# Substitutions in a minibinder against a DUF3006 domain-containing protein

The target was a DUF3006 domain-containing protein from Bacillota.

Target sequence: MKKYIIDRFEDIYAICEQEDQSFLHILRSKLPECIKEGDCIIEKEDGTFSIDVNEKLEREHRIREKMNHLFE

Starting binder: QFEKYKLILVKMAEEDGYTTFKFVSIDDPSIVVTLKFDKNGKLIEMILPGGKIVPVNQSIADSKLILRFFKEKQNKEKVNYSGFKELFQ

Structure prediction before any mutation:
Amino acid sequence: MKKYIIDRFEDIYAICEQEDQSFLHILRSKLPECIKEGDCIIEKEDGTFSIDVNEKLEREHRIREKMNHLFE
Amino acid sequence: QFEKYKLILVKMAEEDGYTTFKFVSIDDPSIVVTLKFDKNGKLIEMILPGGKIVPVNQSIADSKLILRFFKEKQNKEKVNYSGFKELFQ
């Protein structure tokens, strides 16, 4: 499975950040209709995409905790 | 800690390919936070209250998320901005 984070949308494409911090274009038609900036997505071995809501929430929580710790 | 600060954006500048955002607390103007982003939008430095400089290495996704957290604070505080203007009359 490959993981991506939606950076932005350009016309028919979603611009997605990969784990190595590089970017690629994915057709919006291949993604769930409710997709939005900041969503975490998984590409399955069959080439289909799904939203990983749990990973998104965990990432947001980790960053908020980091910010709270830095501002102690 | 971060949640307790009521921060508003007071300056945005671009210099030598870097973008800097300066936030100040409405309750205590000595509390200043600065975020520095490189030309690709990656957060590379934070200056925390008290002047502590923290170099960071964040992905673009995490850099945007951090900036969104600051924008959330900015949006919450705009409701009170009219009272702030009266101090200059």

All structures and outcomes below were predicted by computation, and none was measured experimentally.

(1) The first design carried tyrosine in place of Phe2 and alanine in place of Lys42. Relative to the starting binder, the initial baseline, predicted affinity fell sharply. Both positions lay in loops: Phe2 had rested against target Met67, Asn68 and Phe71, whereas Lys42 only grazed target Gln21. An added hydroxyl may have suited that largely nonpolar patch poorly, but the complex could not be modelled reliably and neither substitution was isolated.

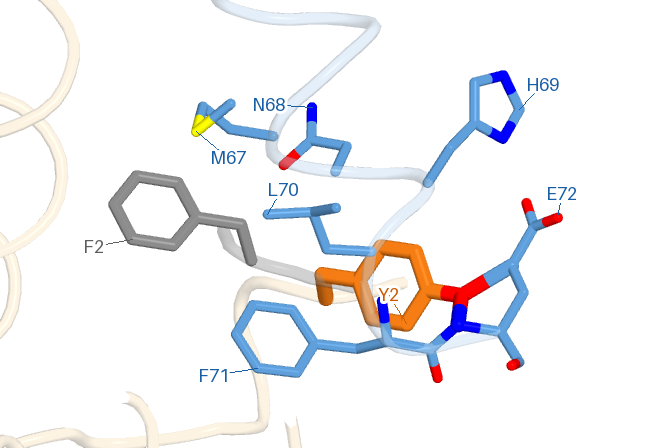
Tyrosine (orange) in place of Phe2 (gray), with target Met67, Asn68 and Phe71 among the residues in blue. Each close-up shows one of several predicted models, with close polar atoms joined by dashes; a bond that most other predictions lack is treated as absent in the text.

(2) With tyrosine in place of Asp62 and valine in place of Ile66, the complex was predicted to be far less stable. In the binder's helix, Asp62 had formed a salt bridge with target Arg59, and Ile66 had contacted target Ile63 and Met67. No dependable binding arrangement emerged; the lost charge, the bulky ring or the shorter nonpolar side chain could each have contributed.

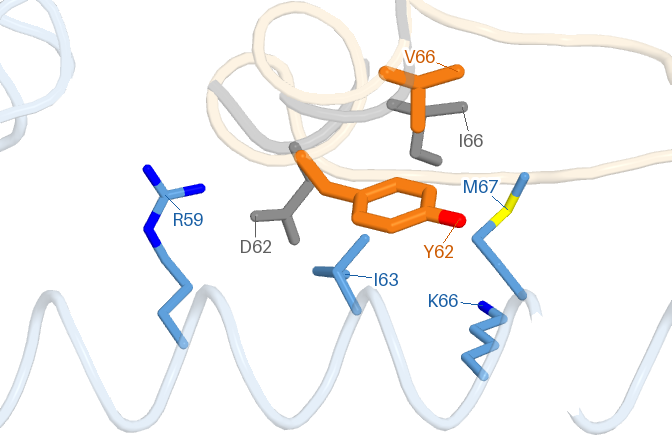
Tyrosine and valine in place of Asp62 and Ile66, overlaid on the baseline pose beside target Arg59, Ile63 and Met67.

(3) Given serine in place of Ala61, the binder was expected to bind more strongly. This helix residue kept its contact with target Ile5 and its backbone hydrogen bond to target Glu17, while the new hydroxyl added a second bond to Glu17. That gain apparently outweighed the loss of a hydrogen bond from binder Lys64 to the backbone of target Asp7. This design became the baseline.

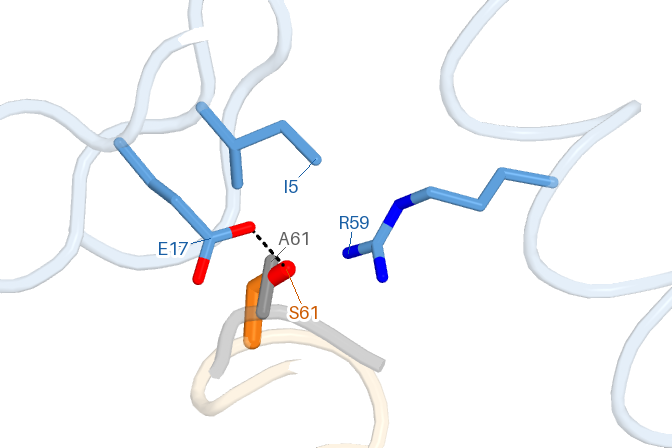
Serine in place of Ala61, with target Ile5, Glu17 and Arg59.

(4) When glutamine was introduced in place of Leu48, predicted binding weakened. The leucine, on the fourth strand, had lain against target Leu70 and Phe71. Glutamine instead hydrogen-bonded to the Leu70 backbone, probably a poor exchange for nonpolar packing, even though binder Met46 now reached Leu70. Leu48 was retained.

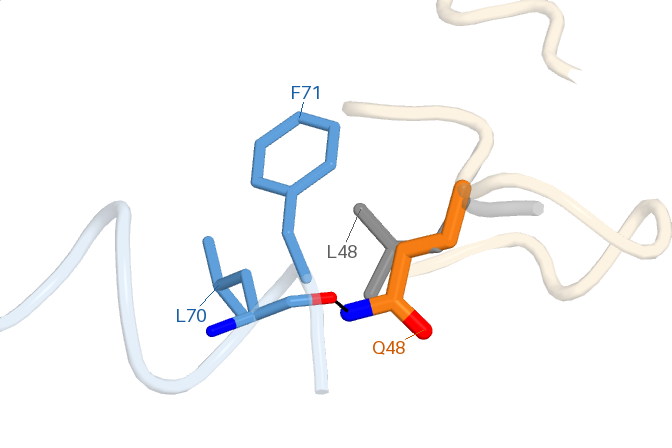
Glutamine in place of Leu48, with target Leu70 and Phe71.

(5) Histidine in place of Val79, together with proline in place of Ser82, strengthened predicted binding. Neither loop position made a lasting target contact before or after. Binder Glu3 gained packing against target Arg64, but the contacts offered no clear explanation, and neither substitution could be credited alone. Both joined Ser61 in the baseline.

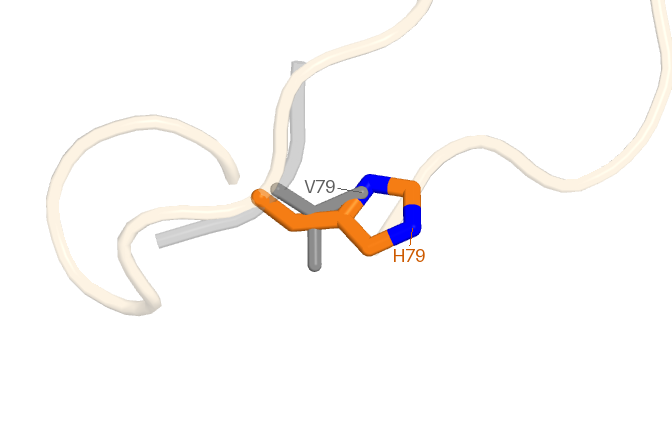
Histidine in place of Val79, with no target residue near enough to show.

(6) The next design carried leucine in place of Phe70, and its modelled affinity was far below the baseline's. The helix leucine still met target Met67 and also reached Phe71, but the binder shifted. Its Gln1 lost contact with target Asn68, and its Phe2 lost both packing against Met67 and a backbone hydrogen bond to Asn68. The aromatic ring, which was retained, may have helped set the binder's orientation.

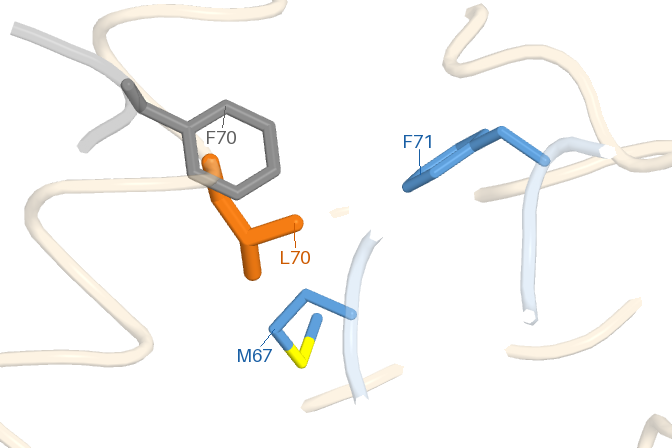
Leucine in place of Phe70, with target Met67 and Phe71.

(7) With lysine in place of Phe69, the computed complex was much less stable. The helix phenylalanine had packed against target Ile63 and Arg64, whereas lysine found no lasting partner. Binder Ile66 also lost Ile63, and binder Glu72 lost its salt bridge to Arg64. Replacing a broad nonpolar face with a positive charge beside an arginine plausibly caused the disruption, and the substitution was dropped.

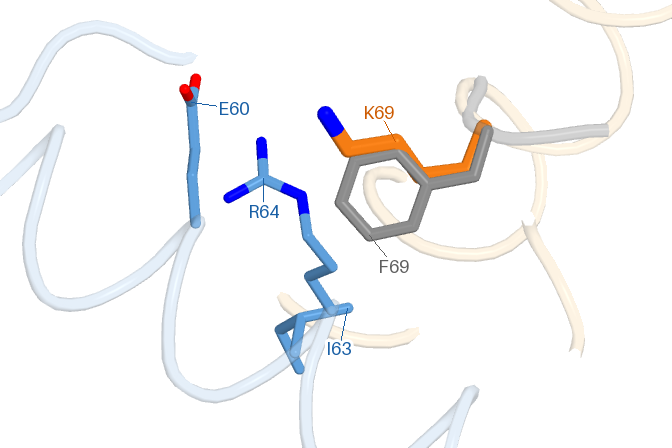
Lysine in place of Phe69, with target Glu60, Ile63 and Arg64.

(8) Given phenylalanine in place of Val56, the binder was predicted to bind about as strongly as before. Unlike the loop valine, the ring reached target Leu70, and hydrogen bonds appeared between binder Gln1 and target Glu72 and between binder Gln58 and target Lys66. These additions brought no evident benefit, so the baseline stood.

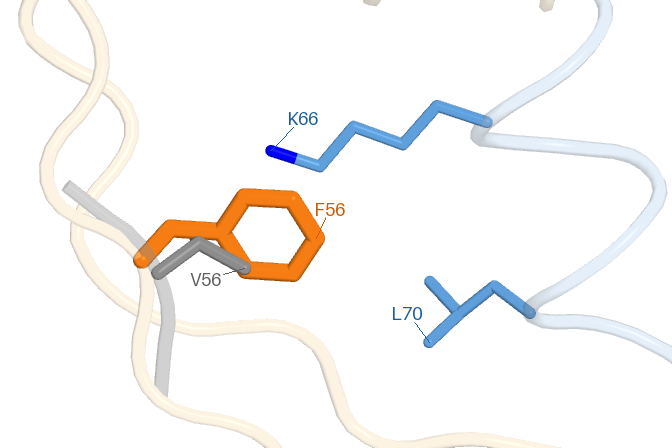
Phenylalanine in place of Val56, with target Lys66 and Leu70.

(9) When leucine was introduced in place of Ile60 and tyrosine in place of Phe84, modelled binding weakened. Leu60, in the helix, preserved the contact with target Phe23 and added a backbone hydrogen bond to target Glu17; loop position 84 had no steady target partner with either ring. The contacts did not explain the decline, and neither substitution was kept.

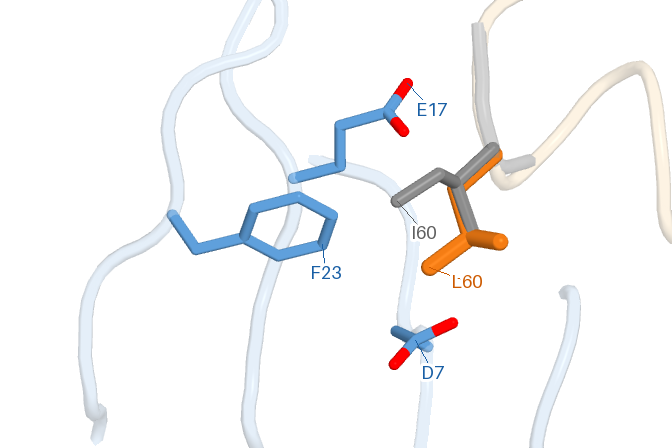
Leucine in place of Ile60, with target Asp7, Glu17 and Phe23.

(10) Glycine in place of Gln1, combined with leucine in place of Ile60, weakened predicted binding. The terminal glutamine had leaned on target Asn68, which glycine only brushed. Leu60 again engaged target Phe23 and Glu17. Binder Ser61 gained a hydrogen bond to target Arg59, while binder Glu3 stopped packing against target Arg64. A looser N-terminus may have contributed, although the two effects were inseparable. The baseline was unchanged.

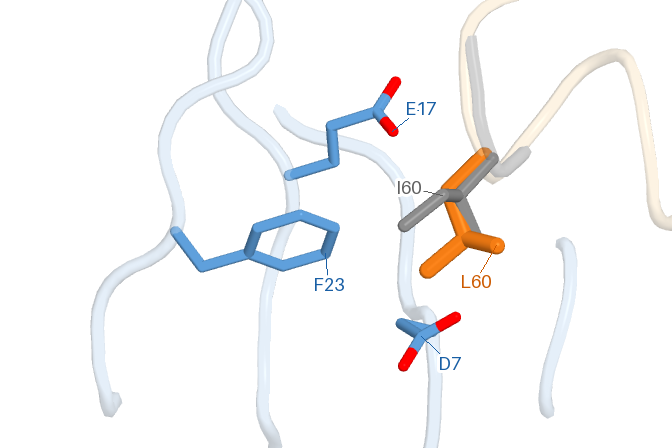
Leucine in place of Ile60, beside target Asp7, Glu17 and Phe23.

(11) Another design carried lysine in place of Gln1, which neither raised nor lowered predicted affinity appreciably. Lysine lay against target Asn68 as glutamine had, suggesting that either long side chain could supply this contact. Gln1 was retained.

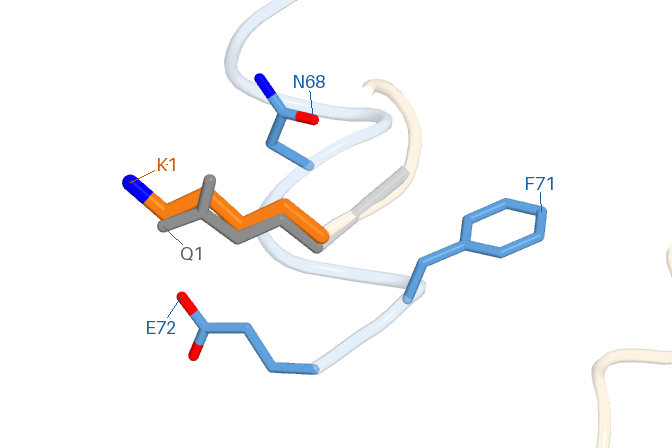
Lysine in place of Gln1, with target Asn68, Phe71 and Glu72.

(12) With leucine in place of Ile60 and isoleucine in place of Leu65, the complex was expected to be less stable. Helix position 65 still touched target Arg59, Glu60 and Ile63, and Leu60 still met target Phe23. Leu60 gained a backbone hydrogen bond to target Glu17 while binder Ser61 lost its own, so altered branching may have changed how the helix sat. The pair was discarded.

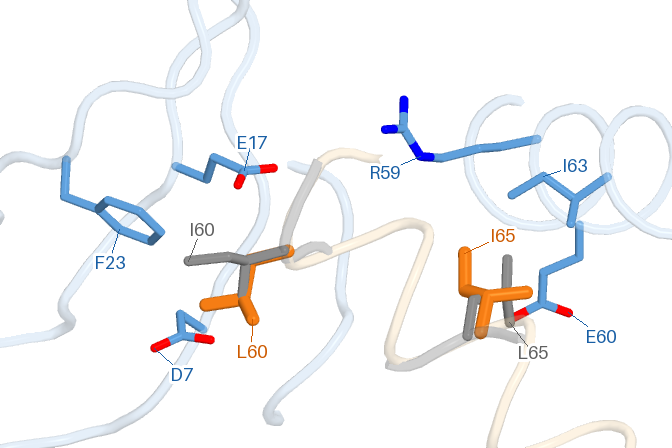
Leucine and isoleucine in place of Ile60 and Leu65, with target Glu17, Phe23, Arg59, Glu60 and Ile63.

(13) Given glycine in place of Gln1 and lysine in place of Pro55, the binder was predicted to bind less strongly. Glycine formed backbone hydrogen bonds with target Asn68 and Phe71, but binder Phe2 left target Met67 and Asn68 for Leu70, and binder Phe69 picked up the two vacated residues. Position 55, on the fifth strand, never steadily engaged the target. The rearrangement of Phe2 may have been costly, whichever substitution caused it; neither was kept.

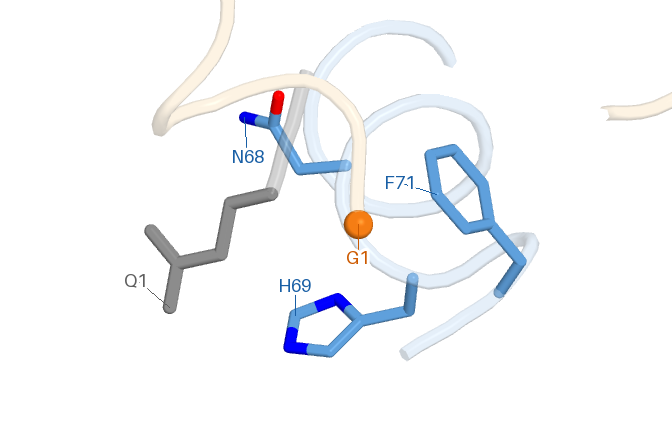
Glycine in place of Gln1, with target Asn68, His69 and Phe71.

(14) When glutamate was introduced in place of Asp62, computed binding stayed about the same. The longer acid kept its contact with target Ile63 but lost the salt bridge to target Arg59. A new hydrogen bond from binder Ser61 to Arg59 may have compensated. Asp62 remained in the baseline.

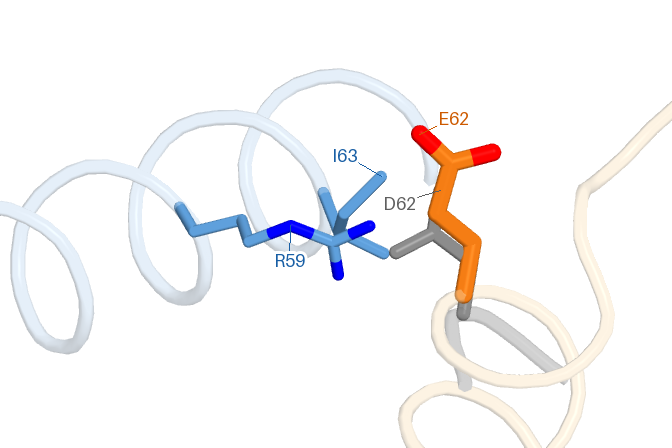
Glutamate in place of Asp62, with target Arg59 and Ile63.

(15) Glutamine in place of Ser61 greatly weakened predicted binding. It touched target Ile5, Asp7 and Glu17 and hydrogen-bonded to Asp7, but of serine's two bonds to Glu17 only the backbone one survived. Despite the extra contacts, glutamine was probably too long for a site that suited a small hydroxyl, and serine was retained.

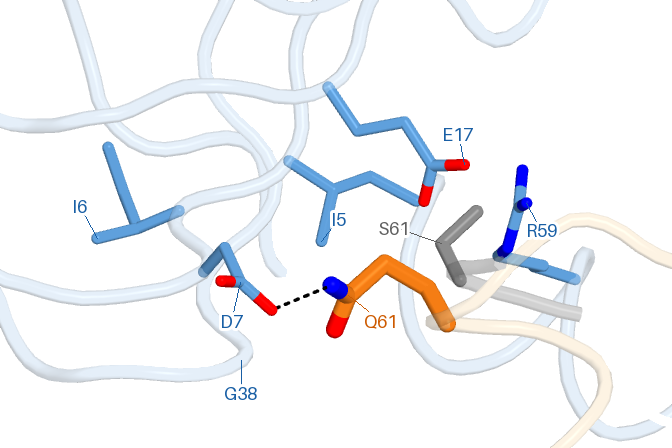
Glutamine in place of Ser61, with target Ile5, Asp7, Glu17 and Arg59.

(16) A further design carried leucine in place of both Gln58 and Ile60, and predicted affinity dropped far below the baseline's. Loop residue Gln58 had only skimmed target Ile63 and Lys66, while Ile60 had rested on target Phe23. The variant could not be placed on the target with confidence, leaving the cause unresolved, and it was set aside.

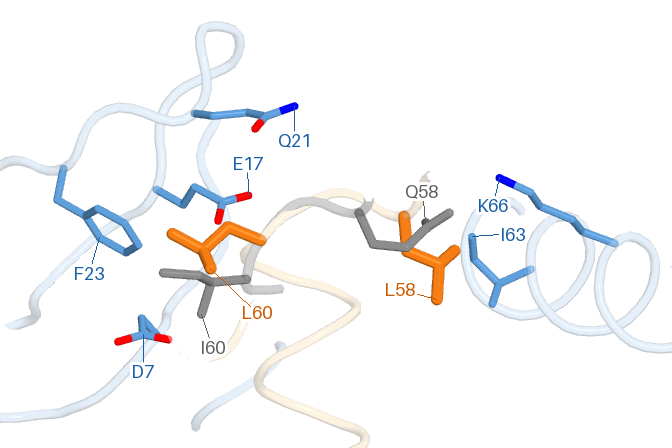
Leucines in place of Gln58 and Ile60, overlaid on the baseline pose beside target Glu17, Phe23, Ile63 and Lys66.

(17) With phenylalanine in place of Val56 and isoleucine in place of Leu65, the modelled complex was about as stable as before. Phe56 again reached target Leu70, and Ile65 preserved leucine's contacts with target Arg59, Glu60 and Ile63. The baseline stood. Because Phe56 alone had been neutral, Ile65 appeared tolerated, pointing to Leu60 as the likelier liability in design 12.

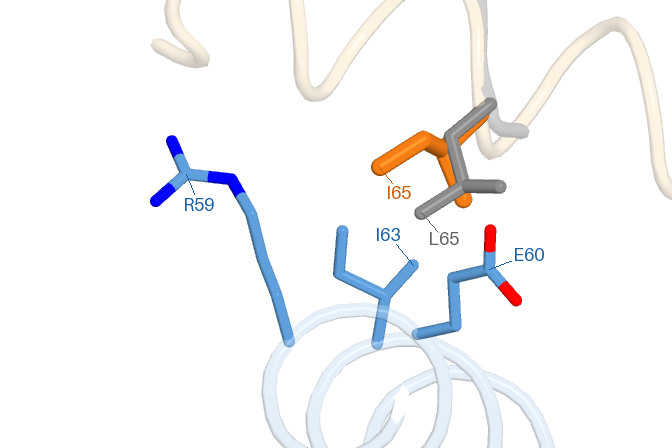
Isoleucine in place of Leu65, with target Arg59, Glu60 and Ile63.

(18) Given serine in place of Ile60, the binder was expected to bind far less strongly. Serine made a backbone hydrogen bond to target Glu17 but gave up the contact with target Phe23, and binder Glu3 lost its packing against target Arg64. Nonpolar bulk against the Phe23 ring seemed to matter more than the hydrogen bond, and Ile60 was retained.

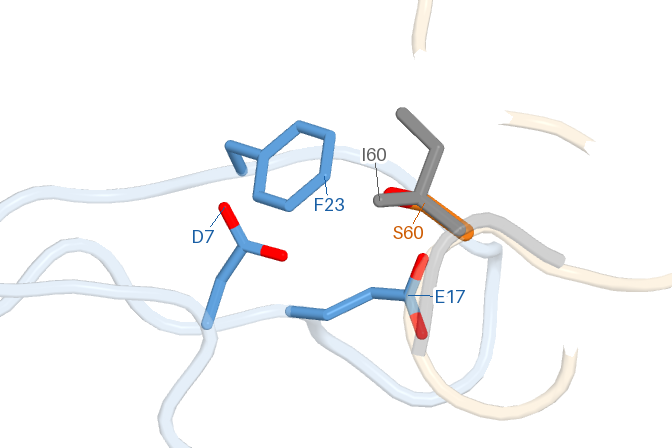
Serine in place of Ile60, with target Asp7, Glu17 and Phe23.

Design 5 was the best predicted binder overall, carrying serine in place of Ala61, histidine in place of Val79 and proline in place of Ser82. Its interface was modelled with confidence.

Final binder: QFEKYKLILVKMAEEDGYTTFKFVSIDDPSIVVTLKFDKNGKLIEMILPGGKIVPVNQSISDSKLILRFFKEKQNKEKHNYPGFKELFQ

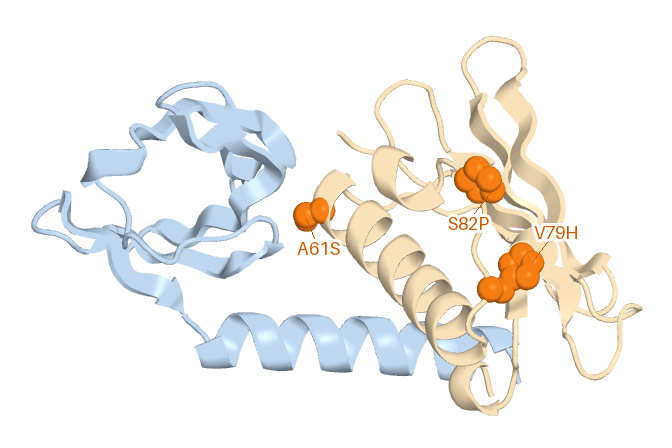
The final complex, with the target pale blue, the binder pale orange and the side chains of binder Ser61, His79 and Pro82 as orange spheres.

The predictions favored nonpolar cover for the target's helical face at Ile63, Met67, Leu70 and Phe71, supplied by binder residues including Phe2, Met46, Leu48, Leu65, Ile66, Phe69 and Phe70. Against the target's strands, they favored isoleucine at binder position 60, facing Phe23, and a small hydrogen-bonding serine at 61, facing Glu17. Salt bridges joined binder Glu3 and Glu72 to target Arg64, binder Lys64 to target Asp7, and binder Asp62 to target Arg59, although glutamate served about as well at 62. Binder His79 and Pro82 were favored as a pair, for unclear reasons.

The predictions argued against polar replacements at binder positions 48, 60 and 69, a long side chain at 61 and leucine at 70. Every design containing Leu60 or Gly1 also fared worse, although neither was tested alone. Preserving the fit of the central side chains generally counted for more than adding peripheral contacts.